# Nanobody variants against ribosomal protein uL24

The surface this nanobody covers is a stretch of β-strands and adjoining loops on the large ribosomal subunit protein uL24 from the Terrabacteria group. Exposed leucine, valine, isoleucine and methionine side chains lie there among glutamines and charged residues, so a binder has to cover nonpolar patches while accommodating their polar neighbours.

Target sequence: MAARVKREDTVQVVRGRDKGKRGTVQQVDRREGVALVEGVNIVKKHVRAGQQTARQAGIISMETPIALSKLMPVCPSCDRPVRVGIKALQDGTKSRVCKRCGEMLS

Starting nanobody (VHH): QVQLVESGGGMVQPGGSLRLSCAASGFTFDRYSMSWVRRAPGKGPEWVSTIGYNGGLRNYADSVKGRFTISRDNAKNTLYLQMNSLKPEDTALYYCAAINPFSGETHWGQGTQVTVSS

Predicted structure:
């Protein structure tokens, strides 16, 4: 079965803290059921530069993995998060389709 | 053995440019997000920029947006920071860091000095 969410998709967060945010999928880890999405699930991590006890902790801003179950692909024609169907093409390949409007997703 | 080695620092006049490099070894570079962090004299560490594993997730601190560009070459296991329009307040020791986005495991370099003065 073709994957519901793929690298380079525009997705919307449909559940959780970042609900409503959109971003481009950069990496999908299907084994763990997560993805890294631009601008989504950004955390600020306190990190130290070296082992010095007197140094102030640094803060790094970075995207962290978000569960695939919290994401839906955005259909470019509908401009909304949609459920995905599968359409068999005449050449025997399969494509994802928007279940709302029927347009193919890449 | 994990190593991150920064280079490319030096002295430059205000308005000048420098390109920093960070050479990585001993870990799977293309699985790590990479960051630049700087420490100015008399100040704590300041995050500068982060780039995702394939270069698509680029973020910058407001103080450097439009002047600095982060990039990476995964074939050469190297992180870069192009610094343009440098200001005296950019004077700092610049560190690279590698962060596994899934585990949080972090590796740090030793830093390279950038000095911007007349």
């Amino acid at each position: 079965m073709a994957a519901r969410v793929k690298r380079e998709d525009t997705v919307q967060v449909v559940r959780g803290r970042d609900k409503g945010k959109r971003g481009t999928v950069q990496q999908v880890d299907r084994r763990e059921g997560v993805a890294l999405v631009e601008g989504v699930n950004i955390v600020k991590k306190h990190v130290r530069a070296g082992q010095q006890t007197a140094r102030q902790a640094g803060i790094i801003s970075m995207e962290t993995p978000i569960a695939l179950s919290k994401l839906m692909p955005v259909c470019p024609s509908c401009d909304r998060p949609v459920r995905v169907g599968i359409k068999a093409l005449q050449d025997g390949t399969k494509s994802r389709v928007c279940k709302r409007c029927g347009e193919m997703l890449s | 053995q994990v190593q991150l080695v920064e280079s490319g620092g030096g002295m430059v006049q205000p308005g000048g440019s420098l390109r920093l490099s960070c050479a990585a070894s001993g870990f799977t570079f293309d699985r790590y997000s990479m960051s630049w962090v700087r420490r100015a004299p008399g100040k704590g560490p300041e995050w500068v920029s982060t780039i995702g594993y394939n270069g698509g997730l680029r973020n910058y601190a407001d103080s450097v947006k439009g002047r600095f560009t982060i990039s990476r070459d995964n074939a050469k296991n190297t992180l870069y920071l192009q610094m343009n329009s440098l200001k005296p307040e950019d004077t700092a020791l610049y560190y690279c860091a590698a962060i596994n986005p899934f585990s949080g495991e972090t590796h740090w370099g030793q830093g390279t000095q950038v000095t911007v003065s007349s």

All effects on binding are predictions from scoring computer-built interfaces, so neither structures nor outcomes are measured. Numbering runs sequentially along each chain and follows no antibody scheme.

At the start, binder Ser35, Val37, Trp47 and Ile99 surround target Ile60, and binder Thr50 hydrogen-bonds to the backbone of target Ser61. CDR2 also reaches target Gln26 and Glu63, while CDR3 covers the area around target Leu36. Each round modifies the parent, meaning the best design so far.

## Round 1: Y53V/G56K

With Y53V/G56K in CDR2, predicted binding is stronger, and this variant becomes the parent. Val53 gives up the tyrosine's hydrogen bond to the backbone of target Gln26, but stays against that residue and adds nonpolar contact with target Leu36. Lys56 lies along target Glu38, which glycine only grazes. Either replacement could account for the gain.

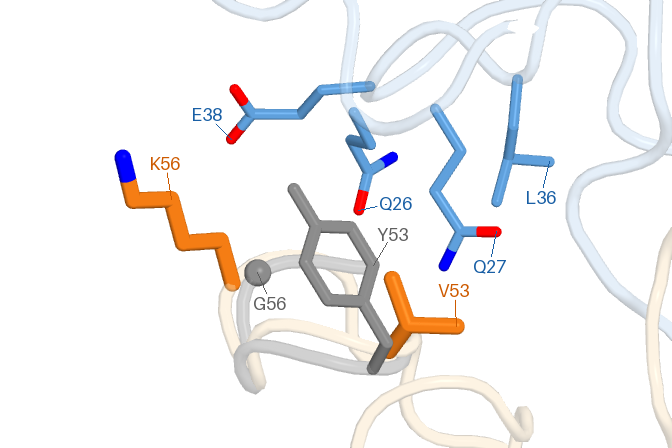
Y53V/G56K near target Gln26, Leu36 and Glu38, with the old binder laid onto the new pose, old side chains gray, new ones orange and target residues blue. Here and below, any dashes link polar atoms that lie close in one sampled model; the description keeps to bonds found in a majority of the models.

## Round 2: L57G/P101T

L57G/P101T scores below the parent and is set aside. In CDR2, Leu57 rests on target Gly39, Ile42 and Glu63, whereas glycine has only faint contacts. In CDR3, Thr101 keeps target Leu36 and adds Met62, but binder Thr50 loses its packing against target Ser61. Removing the leucine side chain and removing the proline ring are both plausible costs.

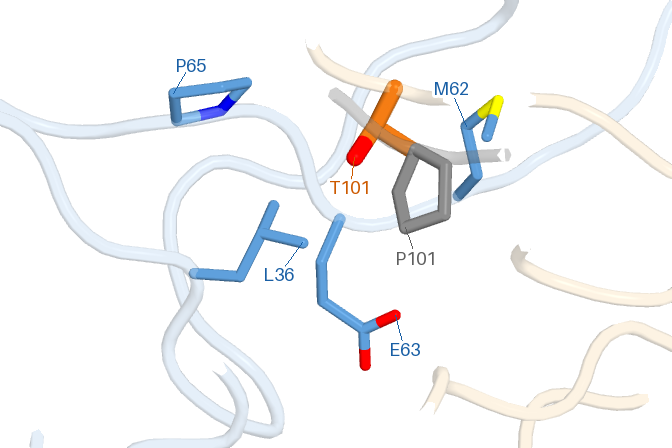
P101T beside target Leu36, Met62, Glu63 and Pro65.

## Round 3: P101V/F102Y

The CDR3 pair P101V/F102Y gives a poorer predicted binder, so the parent stays. Phe102 normally sits among target Gln27, Asp29, Val34, Leu36 and Pro65. The variant docks differently: Tyr102 meets target Ala67 and hydrogen-bonds to the backbone of Glu32, while binder position 101 trades target Leu36 for Pro65. Leaving that largely nonpolar patch may outweigh the new bond.

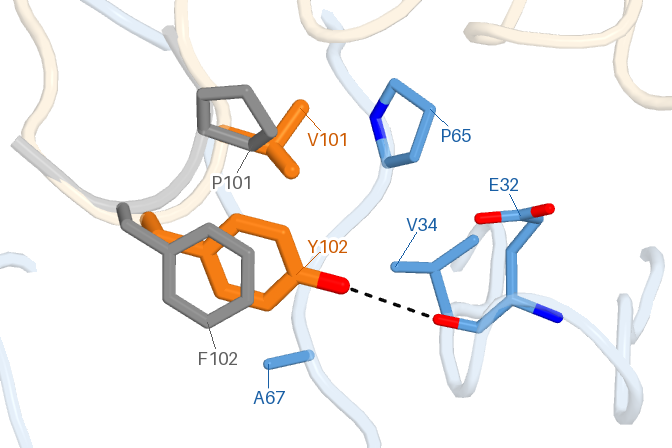
P101V/F102Y with target Glu32, Val34, Pro65 and Ala67, the old binder superimposed on the new pose.

## Round 4: N54S/I99E

The modelled interface deteriorates sharply with N54S/I99E, and neither is kept. Ser54 in CDR2 preserves the hydrogen bond to target Gln26. In CDR3, Glu99 forms a salt bridge with target Lys45 and retains Met62 but loses Ile60. As the pose shifts, binder Ser35 and Val37 also leave target Ile60, and binder Trp47 leaves target Ser61. A carboxylate probably suits this nonpolar cluster poorly, even with a partner charge.

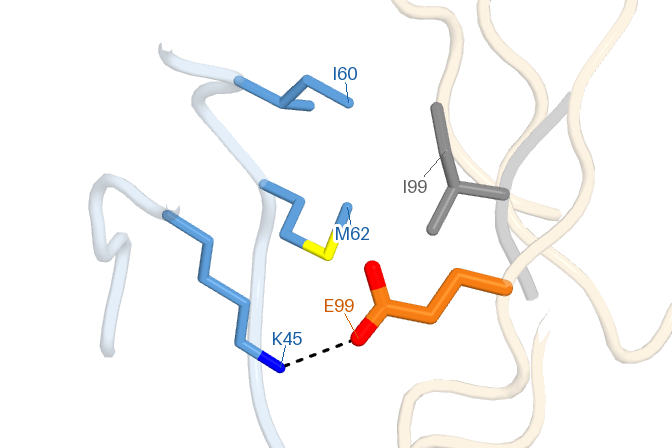
I99E among target Lys45, Ile60 and Met62.

## Round 5: P101S

On its own, P101S is predicted to be very harmful, and proline stays. Serine still contacts target Leu36, and the only packing lost is between binder Thr50 and target Ser61, which hardly explains so large a drop. Proline restricts the backbone, so it may hold CDR3 in a shape that fits this surface.

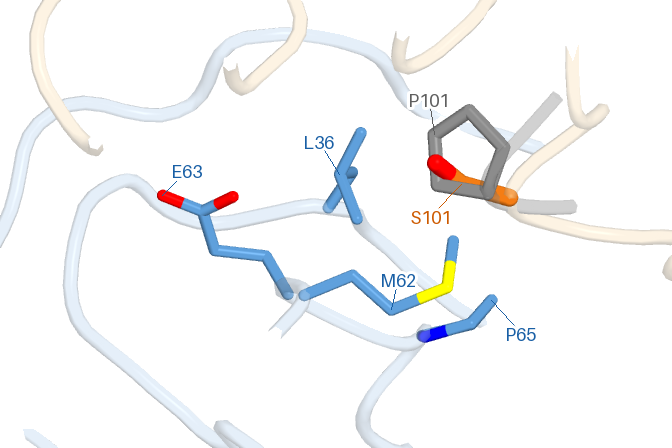
P101S with target Leu36, Met62, Glu63 and Pro65.

## Round 6: E105R

E105R is predicted to be harmless but brings no clear gain, leaving the parent unchanged. Neither glutamate nor arginine at this CDR3 position makes lasting contact with the target, which probably explains why reversing the charge matters so little.

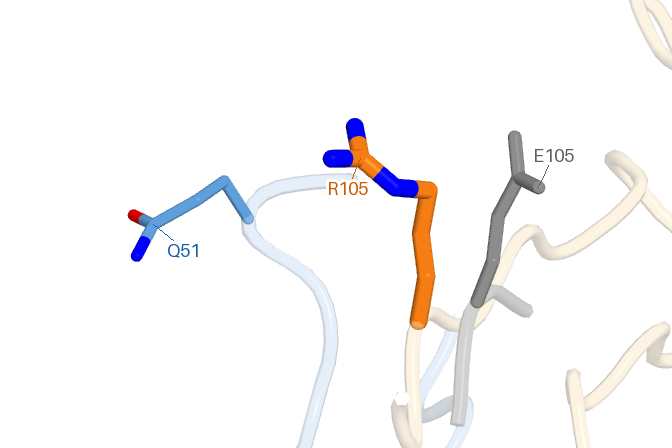
E105R shown with target Gln51.

## Round 7: K56G/N59T

K56G/N59T scores above the parent and takes its place. Returning to glycine at CDR2 position 56 leaves only a slight touch on target Glu38. Asn59 brushes target Ile42 and Ser61, and Thr59 brushes Ser61 alone. These contacts do not explain the gain, though the lysine is evidently dispensable here.

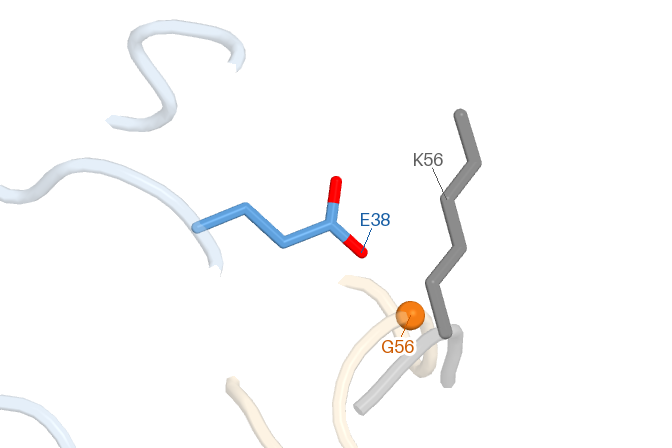
K56G next to target Glu38.

## Round 8: N54G/P101G

Predicted binding is much weaker with N54G/P101G, which is dropped. Firm contacts from Asn54 to target Gln26 and from Pro101 to target Leu36 give way to glancing ones. In the shifted pose, binder Asp30 gains a salt bridge to target Arg7 and a hydrogen bond to Gln27, and binder Ser33 reaches target Met62.

However, binder Ser35 leaves target Ile60, and target Ser61 loses both its contact with binder Trp47 and its backbone hydrogen bond to binder Thr50. The glycines may make the loops too flexible to hold the central contacts together.

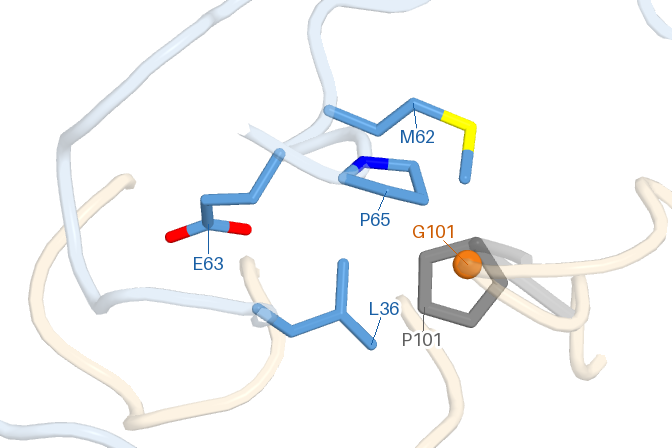
P101G near target Leu36, Met62, Glu63 and Pro65.

## Round 9: N54E/L57V

N54E/L57V scores about level with the parent, which is retained. Glu54 stays against target Gln26 and adds a salt bridge to Arg7. Val57 contacts target Glu38 and Glu63, but lacks the leucine's reach to Ile42 and its backbone hydrogen bond to Glu38. A gain and a loss may cancel, or both may be small.

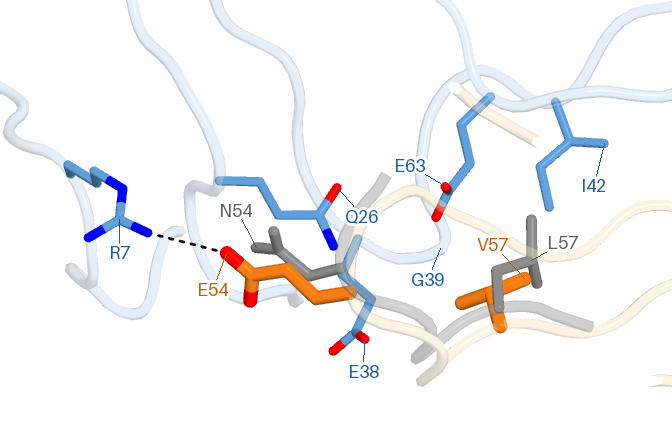
N54E/L57V with target Arg7, Gln26, Glu38, Ile42 and Glu63.

## Round 10: D30W/F102Y

D30W/F102Y makes a far poorer predicted binder and is not carried forward. In the parent, Asp30 of CDR1 just reaches target Gln27, while Phe102 covers the patch around target Val34, Leu36 and Pro65. The variant cannot be placed reliably, so there are no new contacts to interpret. Both variants containing Tyr102 fare badly, but each carries another replacement.

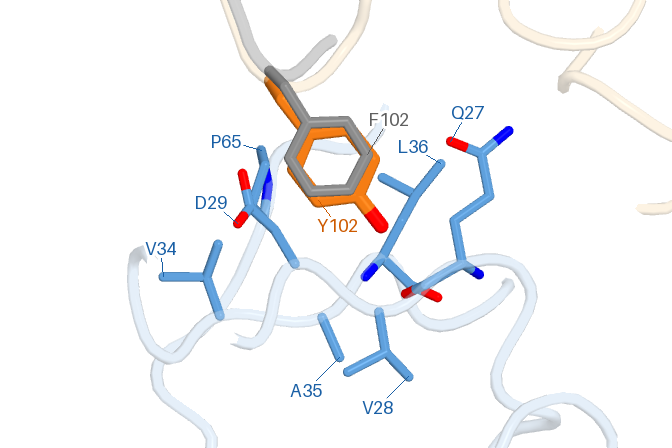
F102Y laid onto the parent's pose, near target Gln27, Asp29, Val34, Leu36 and Pro65.

## Round 11: V53Y/L57Y

With V53Y/L57Y the modelled interface deteriorates, and the parent stands. Tyr53 keeps the valine's contacts with target Gln26 and Leu36, adds Gln27, and hydrogen-bonds to the backbone of both glutamines. Tyr57 keeps target Ile42 and Glu63 and adds Gly39, but loses the backbone hydrogen bond to Glu38. The contacts look richer overall and offer no clear reason for the decline.

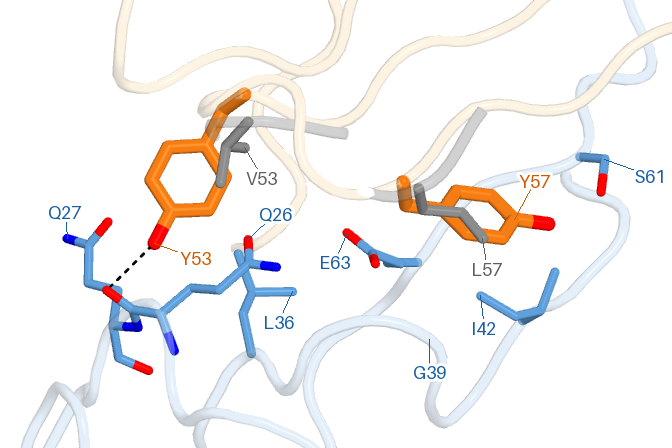
V53Y/L57Y with target Gln26, Gln27, Leu36, Gly39, Ile42 and Glu63.

## Round 12: V53Q/P101Y

V53Q/P101Y scores far below the parent and is discarded. Val53 and Pro101 both lean on target Leu36 in the parent, and modelling finds no trustworthy arrangement for the variant. Losing proline is a reasonable suspect given round 5, although a polar glutamine beside that leucine could contribute.

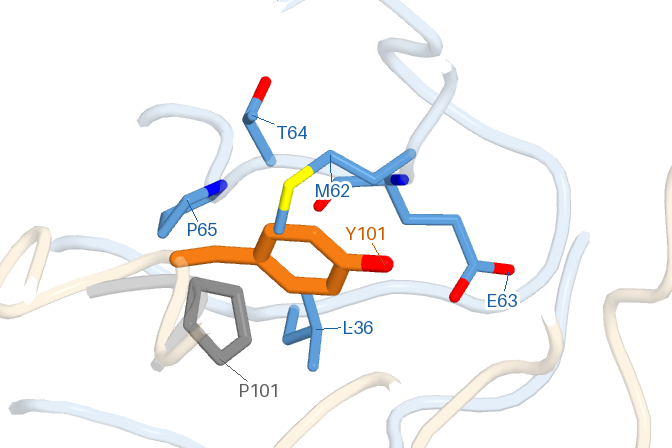
P101Y placed on the parent's pose, beside target Leu36, Met62, Glu63 and Pro65.

## Round 13: R58I/I99T

R58I/I99T is predicted to be harmful, so both original residues remain. Position 58 in CDR2 has no persistent target contact with either side chain. Thr99 keeps target Met62 but exchanges Ile60 for Lys45. A smaller, more polar residue probably covers the nonpolar cluster less well, though an indirect effect of R58I cannot be excluded.

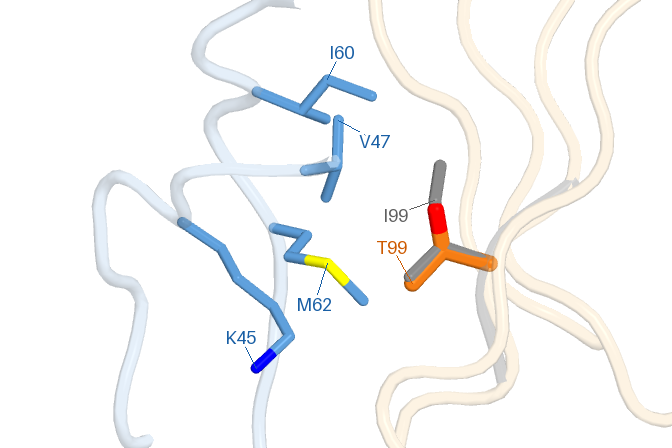
I99T among target Lys45, Val47, Ile60 and Met62.

## Round 14: V53L/N54S

Predicted binding is essentially unchanged by V53L/N54S, and the parent is kept. Leu53 holds target Leu36 but lets go of Gln26, while Ser54 swaps contact with target Gln26 for a hydrogen bond to Glu38. Since serine is tolerated here, I99E looks the likelier cause of the drop in round 4.

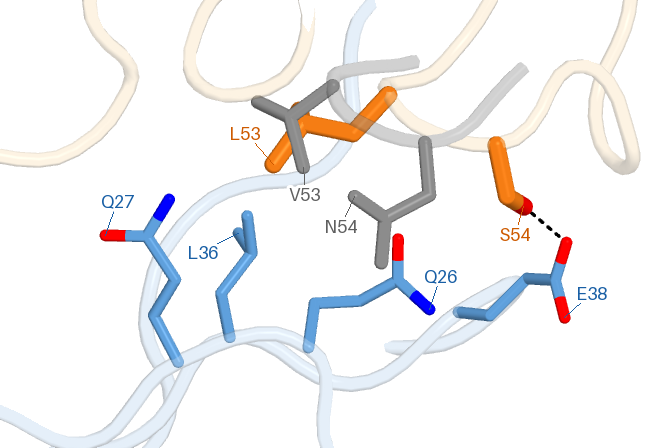
V53L/N54S near target Gln26, Gln27, Leu36 and Glu38.

## Round 15: I99Y/T106V

The CDR3 variant I99Y/T106V is a much poorer predicted binder and goes no further. Val106 contacts target Val47 just as threonine does. Tyr99 lies against target Lys45 and Met62 but no longer Ile60. Binder Thr50 loses target Met62, although binder Asp30 gains a backbone hydrogen bond to target Gln27. The ring may be too bulky for the space isoleucine fills.

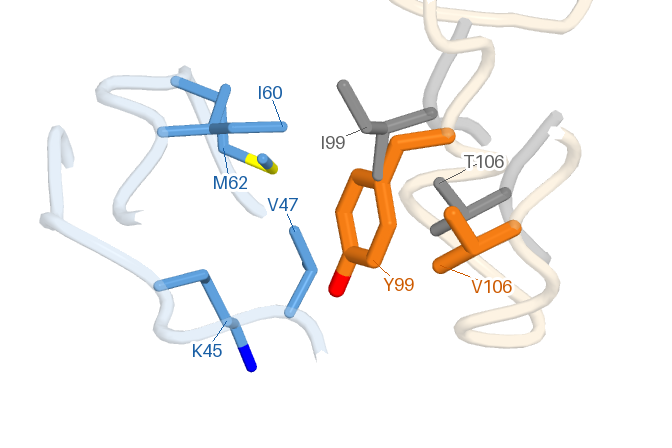
I99Y/T106V with target Lys45, Val47, Ile60 and Met62.

## Round 16: L57Y

The modelled interface improves with L57Y alone, and the replacement is adopted. Like leucine, Tyr57 rests on target Ile42 and Glu63. The backbone hydrogen bond to target Glu38 disappears, while binder Pro101 gains contact with target Met62. The broad ring may cover the isoleucine and the glutamate's methylene groups more fully.

The round 11 variant differs from this one only by V53Y, so its decline traces to Tyr53, despite that residue's hydrogen bonds.

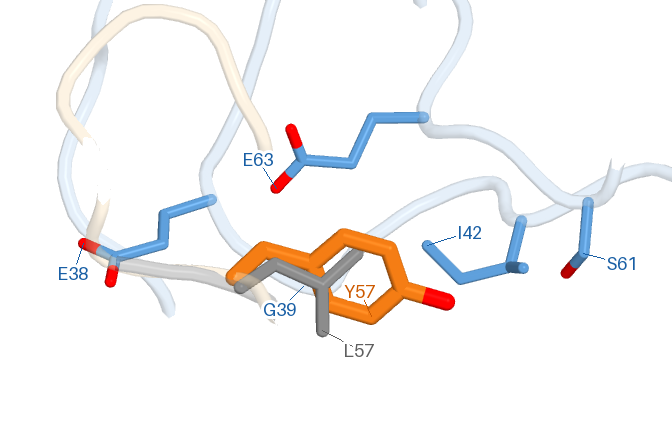
L57Y beside target Glu38, Gly39, Ile42, Ser61 and Glu63.

## The resulting design

The best design comes from round 16. It carries Y53V/L57Y/N59T relative to the start and is a far better predicted binder, with a confidently modelled interface.

Final sequence: QVQLVESGGGMVQPGGSLRLSCAASGFTFDRYSMSWVRRAPGKGPEWVSTIGVNGGYRTYADSVKGRFTISRDNAKNTLYLQMNSLKPEDTALYYCAAINPFSGETHWGQGTQVTVSS

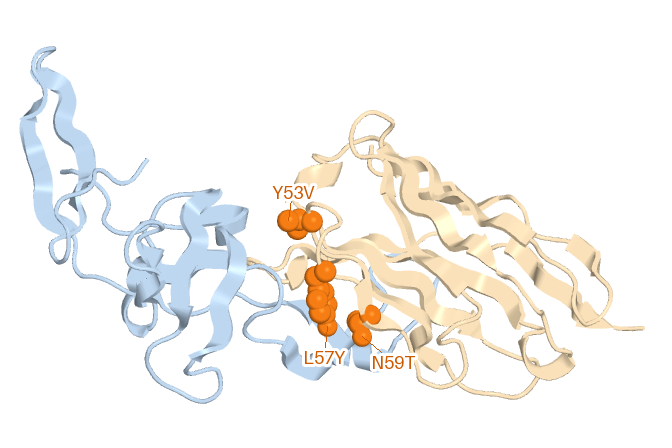
The whole final complex, with the target pale blue, the binder pale orange and side chains that differ from the start as orange spheres.

## What this target wants from a binder

The predictions favor close nonpolar coverage of target Ile60, Met62 and Leu36. Binder Ser35, Val37 and Trp47 cover the isoleucine, with Thr50 bonded to the neighbouring target backbone. Binder Pro45, Tyr95 and Trp108 extend the interface over target Val47 to Ala49, Gln56 and Ala57. None of these binder positions is varied, so their roles rest on the models alone.

In CDR3, the predictions favor Ile99, Pro101 and Phe102. Proline has the most direct support. Variants with a charged, small polar or aromatic residue at 99, or tyrosine at 102, all score lower, though always alongside another replacement.

In CDR2, they favor an aliphatic residue at 53 against target Leu36 and tyrosine at 57 over target Ile42 and Glu63. Gly56 and Thr59 are supported only as a pair. Binder position 54 appears to accept several polar side chains, and 105 in CDR3 accepts either charge.

The changes to avoid, by these predictions, are replacing Pro101, putting tyrosine at 53, and gaining a salt bridge or hydrogen bond at the expense of the packing around target Ile60.